# Reading a Two-Helix Minibinder Against an Uup C-Terminal Domain

The target is the ABC transporter Uup C-terminal domain-containing protein from a Chloroflexota bacterium.

Target sequence: MGEDDGDKLLPGEASSAHSGDADDARRWFETYDELCRLKQQILTDLESQKVRVPPEGDAEVKDDEAMLRDEYERLLERRNFWHAEFESRQGR

Starting binder design: SPLEVLRIYAEVVSRDLARGPSPLTQKTLRRALAKARRAAIDELIATEGMSREEAEREVEPYRRL

Folding the sequences together gives this model.
């Protein structure tokens, strides 16, 4: 578990991991799915705006995009985790 | 609830802002949060029967982020 590099769970997420409740897993899957959409929109907006940045700013914006893509991938991993938990909890 | 969703969006955006991105990226992040605030207002009106004034008060804490 990556606790030391900003991999904080969202409020209430740890408690839901212990509940065994399929509805909890579904809600977290939906939450992370929406967060993935938020991050994708941010990346799309940033891409559309970066043509207005002077050339000396290109590297900084590129670093920002990499940071946001890394966060997007982390959110996607959490979404997939909760999707699998939902399916597992339903199989009872 | 719309307010719980907005709180979570604000947490994610705040974490991104705390990493010290460029001014353009900061502006883009804040714009995304502003859109989320407006969506939450519309949802509160549509699904919970709030007046627009009441809904705007509920999301006001998220304007300062």
């Amino acid at each position: 578990m990556g606790e030391d590099d900003g991999d904080k769970l969202l409020p209430g997420e740890a408690s839901s991991a212990h509940s065994g409740d399929a509805d909890d897993a579904r809600r977290w899957f939906e939450t992370y799915d929406e967060l993935c959409r938020l991050k994708q929109q941010i990346l799309t907006d940033l891409e559309s705006q970066k043509v207005r940045v002077p050339p000396e700013g290109d590297a900084e914006v590129k670093d920002d995009e990499a940071m946001l893509r890394d966060e997007y991938e982390r959110l996607l991993e959490r979404r997939n985790f909760w999707h699998a938990e939902f399916e597992s909890r339903q199989g009872r | 609830s719309p307010l719980e969703v907005l709180r979570i969006y604000a947490e994610v955006v705040s974490r991104d802002l705390a990493r010290g991105p460029s001014p353009l990226t900061q502006k883009t992040l804040r714009r995304a949060l502003a859109k989320a605030r407006r969506a939450a207002i519309d949802e509160l009106i549509a699904t919970e029967g709030m007046s627009r004034e009441e809904a705007e008060r509920e999301v006001e804490p998220y304007r300062r982020l």

Structures and outcomes alike are computed, not measured: each change in binding is a structure prediction model's judgment of that variant's interface.

## Both helices along the target's Leu35–Ile42 stretch

The first variant carries Arg7Trp + Ile8His + Asp16Tyr on the binder's helix 1 and Thr25Met on helix 2. It is predicted to destabilize the complex severely, so the starting design remains the best design so far. In that design, Ile8 packs against target residues Leu10, Thr31 and Leu35, Asp16 forms a salt bridge with Lys39, and Thr25 hydrogen-bonds to Asp64; Arg7 only grazes Pro11. The model finds no reliable placement for the variant, so its new contacts cannot be read. One likely factor is that Tyr16 lacks the negative charge that pairs with Lys39.

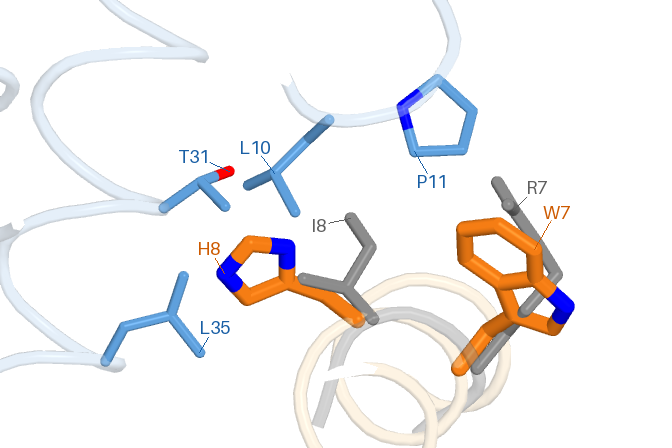
Close-up of Arg7Trp and Ile8His laid onto the earlier design's pose, with old side chains in gray, new ones in orange, and the target's Leu10, Pro11, Thr31 and Leu35 in blue. Dashes in these pictures mark polar contacts in a single prediction; the text counts only contacts that most of the models share.

The next variant combines Val5Ile + Val12Thr + Arg19Met on helix 1 with Leu29Ala on helix 2. Computed binding goes down, and the starting design is kept. Ile5 gains packing on the target's Glu34, but Thr12 trades Leu35 for Lys39, and Met19 keeps Met67 while losing the salt bridge to Glu71. Ala29 retains only a faint touch on Ile42, probably because it is so much smaller than Leu. The whole pose also shifts, and Ile8 loses Thr31, so the blame cannot be divided.

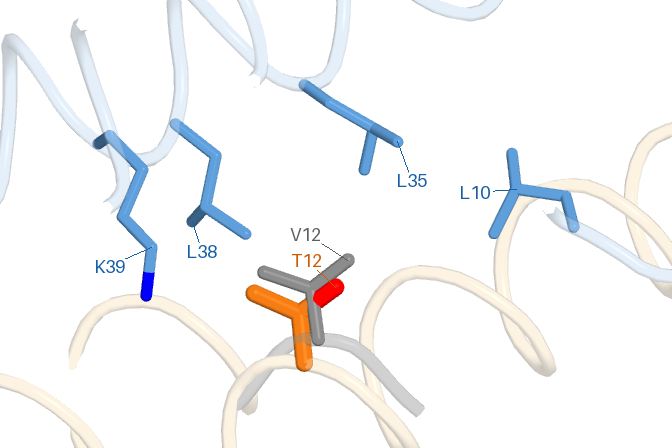
Close-up of Val12Thr with the target's Leu10, Leu35, Leu38 and Lys39.

Another variant of the starting design has Tyr9Trp on helix 1 and Leu24Met + Leu29Phe + Ala32Leu on helix 2. It is predicted to diminish binding greatly and is not carried forward. Beforehand, Tyr9 hydrogen-bonds to the target's Glu34 and packs on Leu35 and Leu38; Leu24 covers Leu46, Gln49 and Lys50; Leu29 and Ala32 both sit on Ile42. Afterward the model cannot place the binder with confidence. Three of the four new side chains are larger than the old, so crowding is a possible cause.

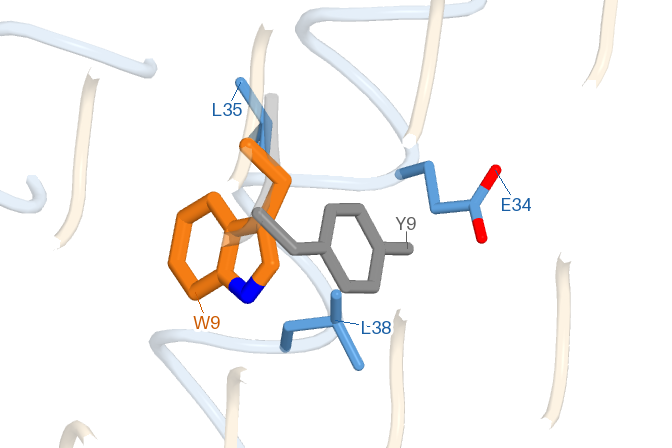
Close-up of Tyr9Trp with the target's Glu34, Leu35 and Leu38.

Val12Ala + Arg15Trp on helix 1 and Thr25Ser + Leu29Ile on helix 2 make up the following variant. Computed binding drops sharply, and the starting design stays in place. There, Val12 packs on the target's Leu35, and Arg15 reaches Lys8, hydrogen-bonding to its backbone. Thr25 bonds to Asp64 and Leu29 covers Ile42. No dependable pose emerges to show what replaces these contacts. Ala12 offers less nonpolar surface than Val, which may contribute.

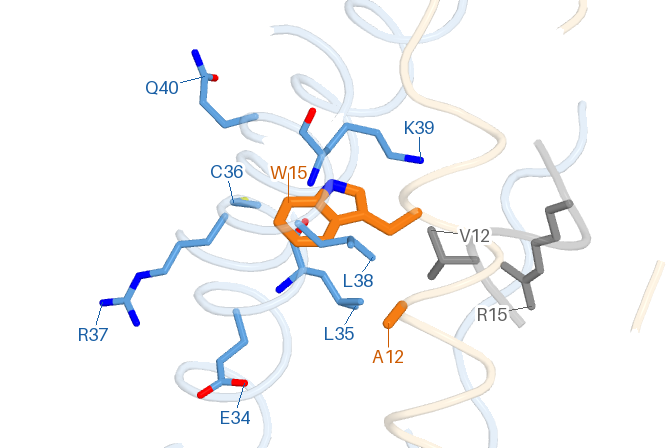
Close-up of Val12Ala and Arg15Trp laid onto the earlier design's pose, with the target's Leu35, Lys39 and neighboring residues.

The next set is Ile8Val on helix 1 with Leu24Phe + Leu29Phe + Lys35Phe on helix 2. The model expects a large loss of binding, leaving the best design so far unchanged. The original Lys35 forms a salt bridge with the target's Asp45, while Ile8, Leu24 and Leu29 supply nonpolar packing. The variant's own interface is too uncertain to describe. Phe35 carries no charge to pair with Asp45, a plausible part of the loss.

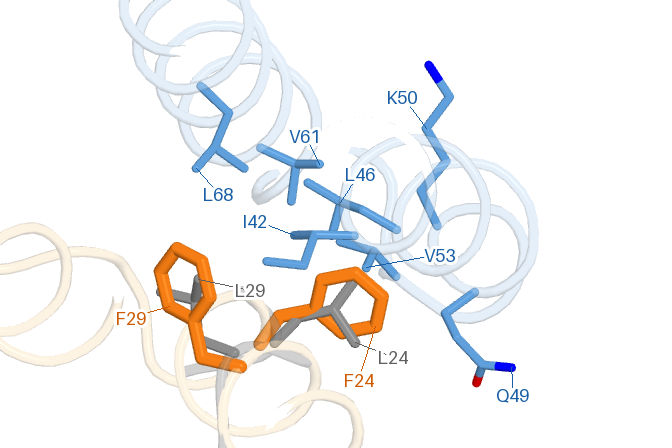
Close-up of Leu24Phe and Leu29Phe laid onto the earlier design's pose, with the target's Ile42, Leu46, Gln49 and Val53 among the residues drawn.

## Position 12 and the turn between the helices

Val12Met, on helix 1, is a single mutation. It is predicted to stabilize the complex, and it becomes the best design so far. Val12 packs on the target's Leu35; Met12 packs on Leu75 instead, perhaps because its longer nonpolar side chain reaches farther. Nearby, Val5 gains Glu34. Tyr9 gives up its hydrogen bond and packing on Glu34 but picks up Ile42, and Ile8 loses Thr31.

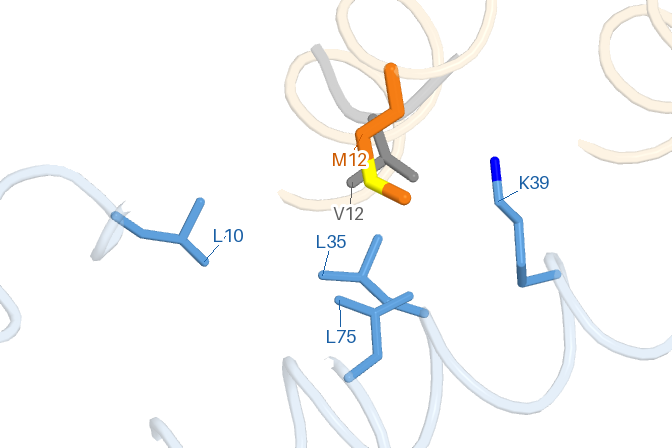
Close-up of Val12Met with the target's Leu10, Leu35, Lys39 and Leu75.

Built on the Met12 design, the next variant adds Asp16Glu on helix 1, Gly20Leu in the loop, and Thr25Gln + Thr28Asn on helix 2. Computed binding falls steeply, and the Met12 design is retained. In it, Asp16 bridges to the target's Lys39, Gly20 only skims Glu60, Thr25 hydrogen-bonds to Asp64, and Thr28 packs on Asp45 and Leu46. The variant's pose is unresolved. Asn28 is more polar than Thr, possibly a poorer neighbor for Leu46.

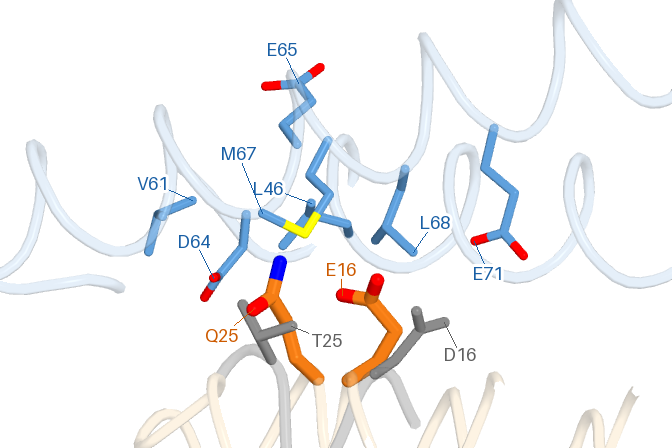
Close-up of Asp16Glu and Thr25Gln with the target's Asp64, Met67, Leu68 and Glu71 among the residues drawn.

Met12Leu on helix 1, Pro21Ala in the loop, and Leu24Tyr + Leu29Ala on helix 2 come next. They are predicted to destabilize the complex strongly, and the Met12 design still leads. Leu12 holds on to the target's Leu75, and Ala21 still brushes Asp64. Tyr24, however, leaves Leu46 and Gln49 for Pro54 and Val61, keeping Val53, while Ala29 barely meets Ile42, likely for want of size. These shifts do not fully explain so large a drop.

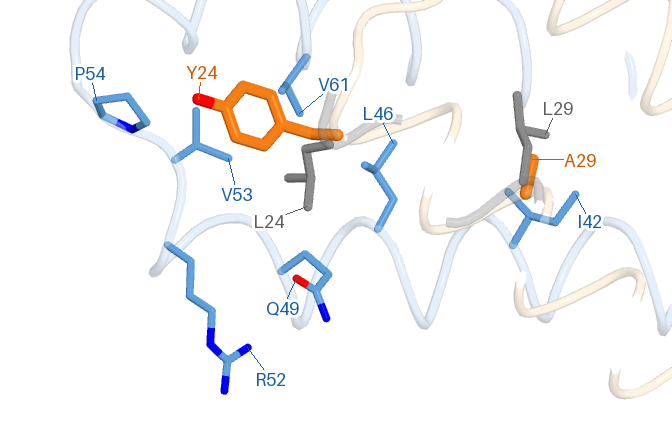
Close-up of Leu24Tyr and Leu29Ala with the target's Ile42, Leu46, Gln49, Val53, Pro54 and Val61 among the residues drawn.

## The loop at Ser22 and the acid at position 16

Ser22His changes one loop residue. It is predicted to weaken binding drastically, and the Met12 design carries on. Ser22 packs on the target's Glu60 and hydrogen-bonds to Asp64 through both its backbone and its side chain. With His22 the model has no trustworthy arrangement to offer. As the only mutation, it accounts for the predicted loss; His is much bulkier than Ser and may not fit here.

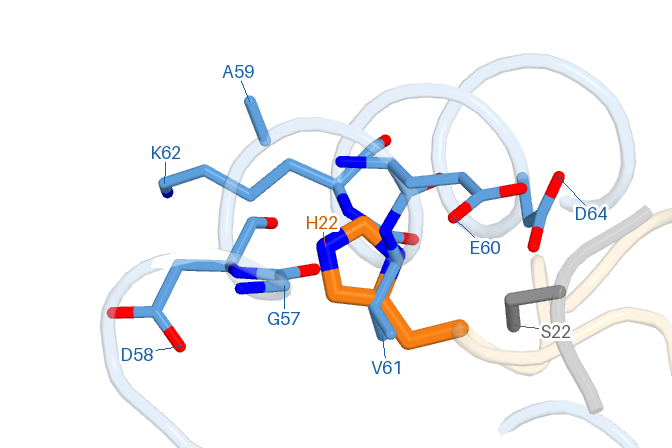
Close-up of Ser22His laid onto the earlier design's pose, with the target's Glu60, Val61 and Asp64 among the residues drawn.

The next variant has Tyr9Pro + Met12Gln + Arg19Ala on helix 1 and Lys35Ile on helix 2. Computed binding goes down by a wide margin, so the design beneath it is unchanged. Before mutation, Tyr9 packs on the target's Leu35, Leu38 and Ile42, Met12 on Leu75, and Arg19 on Met67, while Lys35 pairs with Asp45. None of the replacements can be followed in a confident pose. Ile35 removes the charge facing Asp45, one probable contributor among four changes.

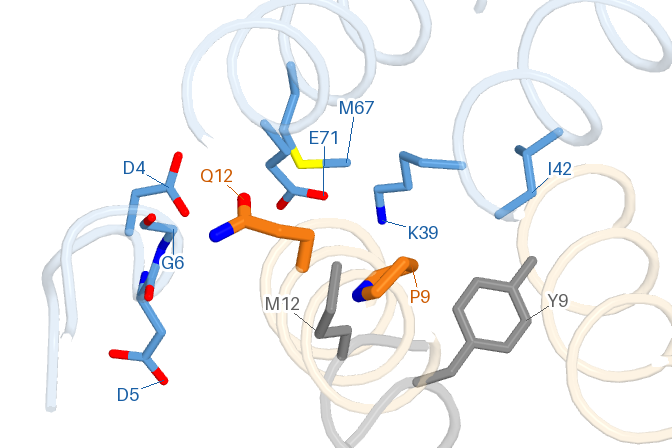
Close-up of Tyr9Pro and Met12Gln laid onto the earlier design's pose, with the target's Lys39, Ile42, Met67 and Glu71 among the residues drawn.

Asp16Glu on helix 1 now stands alone in the Met12 design. It is predicted to diminish binding severely, and Asp16 stays. Asp16 bridges to the target's Lys39 and packs on Met67, with the like charge of Glu71 close by. Glu has the same charge, so the added length may be what this background does not accommodate. The pose is too uncertain to confirm that.

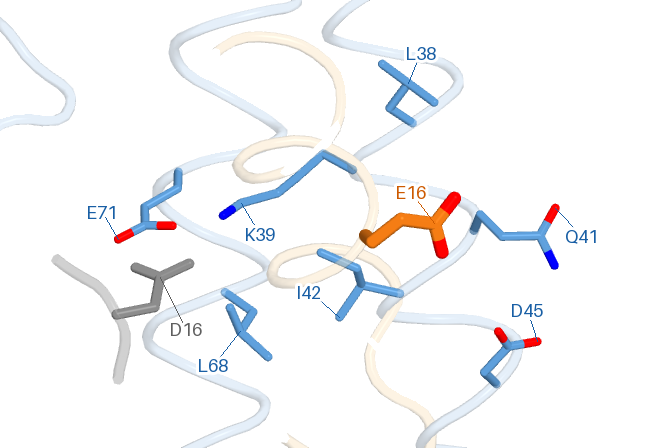
Close-up of Asp16Glu laid onto the earlier design's pose, with the target's Lys39, Leu68 and Glu71 among the residues drawn.

Tyr9Met + Met12Tyr on helix 1, Ser22Leu in the loop, and Thr28Ser on helix 2 form the next variant. The model predicts a heavy loss of binding, and the Met12 design keeps its place. The old contacts are Tyr9 on the target's Leu35, Leu38 and Ile42, Met12 on Leu75, Ser22 on Glu60 and Asp64, and Thr28 on Asp45 and Leu46. The new ones cannot be assigned. Leu22 has no polar side chain to hydrogen-bond to Asp64, which may matter.

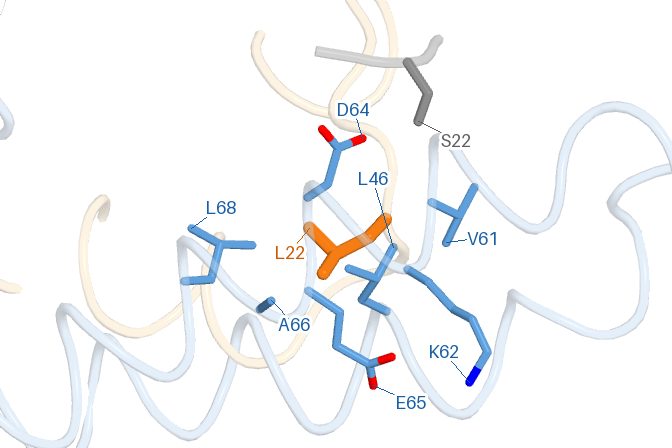
Close-up of Ser22Leu laid onto the earlier design's pose, with the target's Leu46, Val61 and Asp64 among the residues drawn.

## The outer faces of both helices

Val5Lys + Tyr9Ile + Arg15Glu on helix 1 and Leu24Lys on helix 2 are tested together. Computed binding goes down, and the Met12 design remains the reference. Lys5 loses the target's Thr31 and Glu34, Ile9 keeps only Leu38, and Lys24 swaps Leu46, Gln49 and Val53 for Val61. Arg15 had bridged to Asp5; Glu15 has the wrong charge for that, a likely cost. Met12 moves from Leu75 to Leu35 and Leu38, and Ser22 loses Glu60.

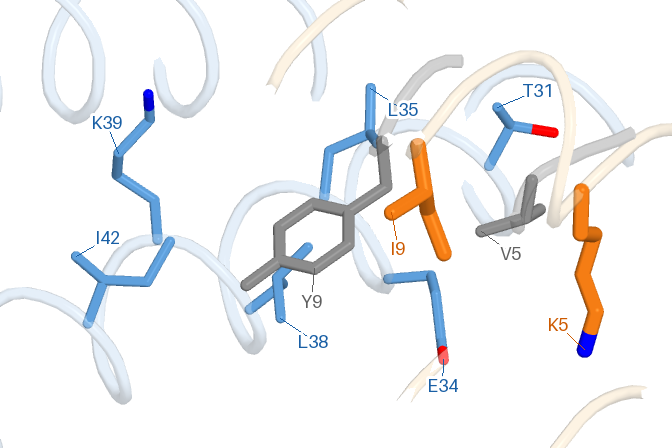
Close-up of Val5Lys and Tyr9Ile with the target's Thr31, Glu34, Leu35, Leu38, Lys39 and Ile42.

The next variant joins Met12Lys on helix 1 to Leu29Ile + Ala32Met + Ala36Tyr on helix 2. It is predicted to destabilize the complex, and is set aside. Yet the contacts look richer: Lys12 keeps the target's Leu75 and gains a salt bridge to Glu71, Ile29 stays on Ile42, Met32 adds Gln41 and Asp45, and Tyr36 packs on Glu34 and Leu38. Even the unchanged Arg31 now pairs with Asp45. The contacts do not explain the result.

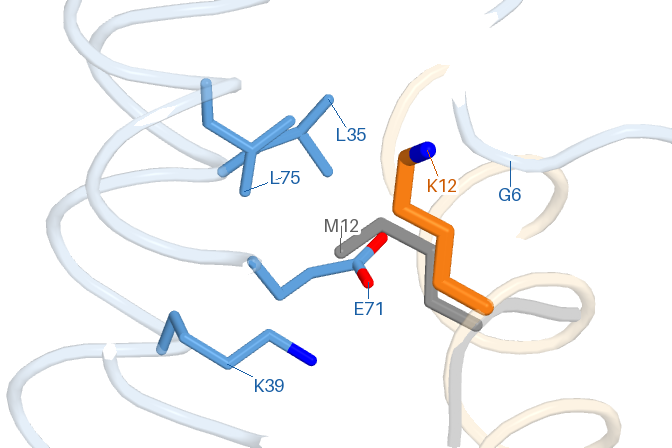
Close-up of Met12Lys with the target's Gly6, Leu35, Lys39, Glu71 and Leu75.

Tyr9Ala, on helix 1, is another lone mutation. Computed binding is essentially unchanged, and Tyr9 is retained. Ala9 barely reaches the target's Leu35 and Leu38 and loses Ile42, as its small size suggests. Met12 turns from Leu75 to Leu35 and Leu38, which may compensate.

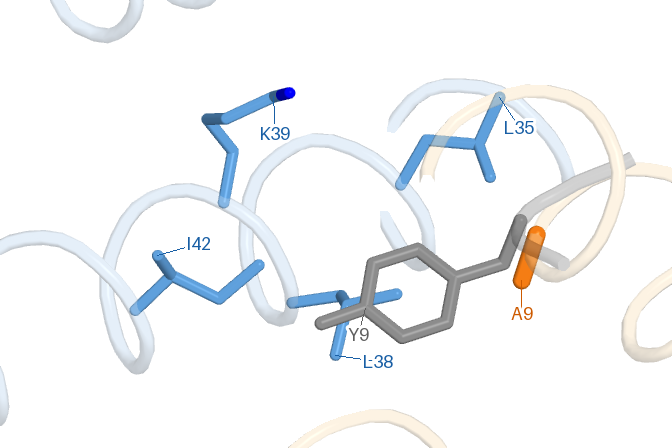
Close-up of Tyr9Ala with the target's Leu35, Leu38, Lys39 and Ile42.

## Helix 2 above the target's Ile42–Leu46 ridge

Tyr9Gln + Asp16Glu on helix 1 and Thr28Ile + Ala39Gln on helix 2 enter together. This variant is predicted to boost binding, and all four mutations pass into the best design so far. Gln9 keeps only the target's Leu38. Glu16 preserves the Lys39 salt bridge and packs on Leu68 rather than Met67. Ile28 adds Ile42 to Asp45 and Leu46, a gain that suits its larger nonpolar side chain. Gln39 has no steady contact, and Met12 moves from Leu75 to Leu38. The credit belongs to the set, not to any one member.

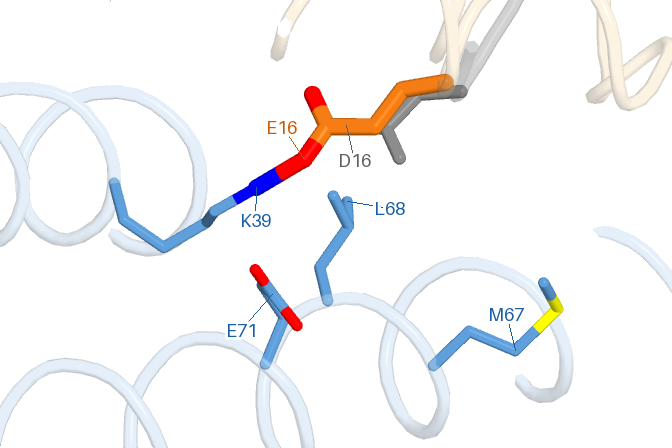
Close-up of Asp16Glu with the target's Lys39, Met67, Leu68 and Glu71.

From this new design, Ile8Leu + Gln9Met on helix 1 and Leu24Tyr + Arg31Asp on helix 2 are introduced. Computed binding goes down, and none is kept. Leu8 holds the target's Leu10 and Leu35, and Met9 adds Ile42 to Leu38. Tyr24 abandons Leu46 and Gln49 for Val53, Pro54 and Val61, perhaps because a bulky aromatic ring does not fit Leu's place. Asp31 loses a glancing touch on Gln49.

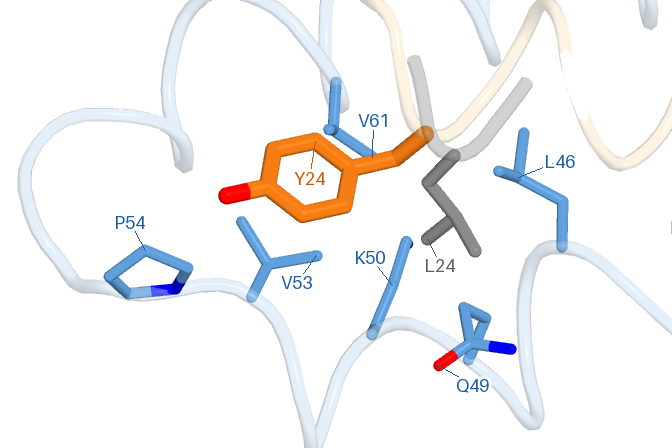
Close-up of Leu24Tyr with the target's Leu46, Gln49, Lys50, Val53, Pro54 and Val61.

Arg31His, on helix 2, is made by itself. Predicted binding holds level, and Arg31 stays. Arg31 hardly touches the target's Gln49, and His31 hardly touches Asp45, so little appears to depend on either. Lys35 gains packing on Gln41 without visible benefit.

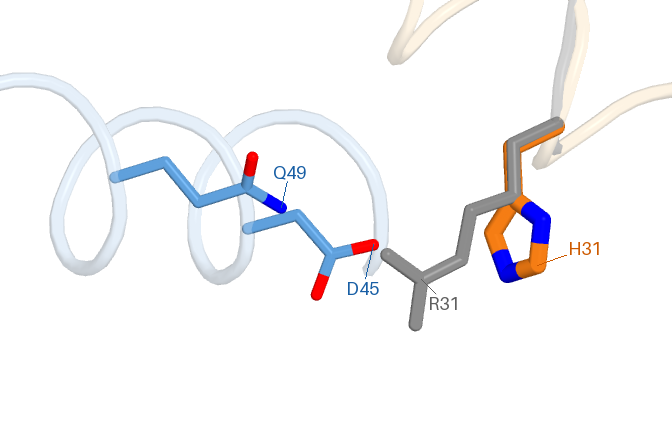
Close-up of Arg31His with the target's Asp45 and Gln49.

The overall best is therefore the design with Val12Met + Tyr9Gln + Asp16Glu + Thr28Ile + Ala39Gln, predicted to bind better than the start.

Final design: SPLEVLRIQAEMVSRELARGPSPLTQKILRRALAKARRQAIDELIATEGMSREEAEREVEPYRRL

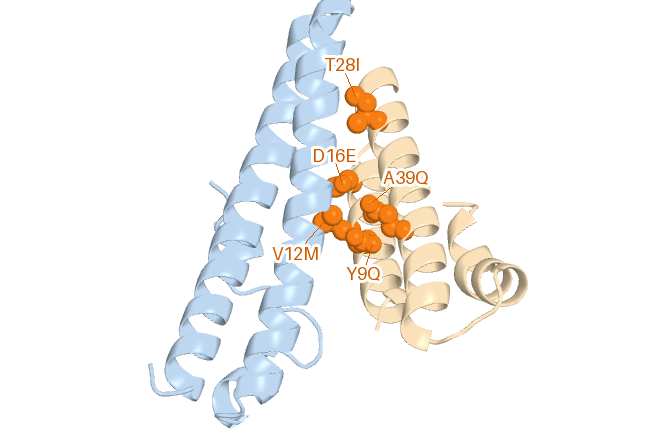
The whole final complex, with the target in pale blue, the binder in pale orange, and the side chains that differ from the start as orange spheres.

## What this target wants from a binder

The predictions favor a nonpolar core flanked by matched polar contacts. On helix 1, position 8 suits a medium-sized nonpolar side chain facing the target's Leu10 and Leu35. Position 12 favors Met, the one gain here that a single mutation isolates. Position 9 is tolerant: Ala changes nothing noticeable, and Gln sits in the best design.

Position 16 needs an acid for Lys39, but its length depends on context: Glu fails alone in the Met12 design, yet belongs to the later improved set. In the loop, Ser22 should stay small and polar beside Glu60 and Asp64; the loss with His is isolated, while that with Leu is shared.

On helix 2, Leu24 and Leu29 look best left as Leu, and Thr25 as Thr, though their replacements were only ever tested in groups. Position 28 seems to favor nonpolar Ile over polar Asn or Ser, again without isolated proof. Lys35 offers a positive charge to Asp45, and both variants that remove it fall sharply. Position 31 accepts His but lies at the margin.

What to avoid is bulk at Ser22, aromatic rings at Leu24, and lost or reversed charges opposite the target's charged residues. Nor should contacts simply be counted: a variant can gain several and still be predicted to bind less well.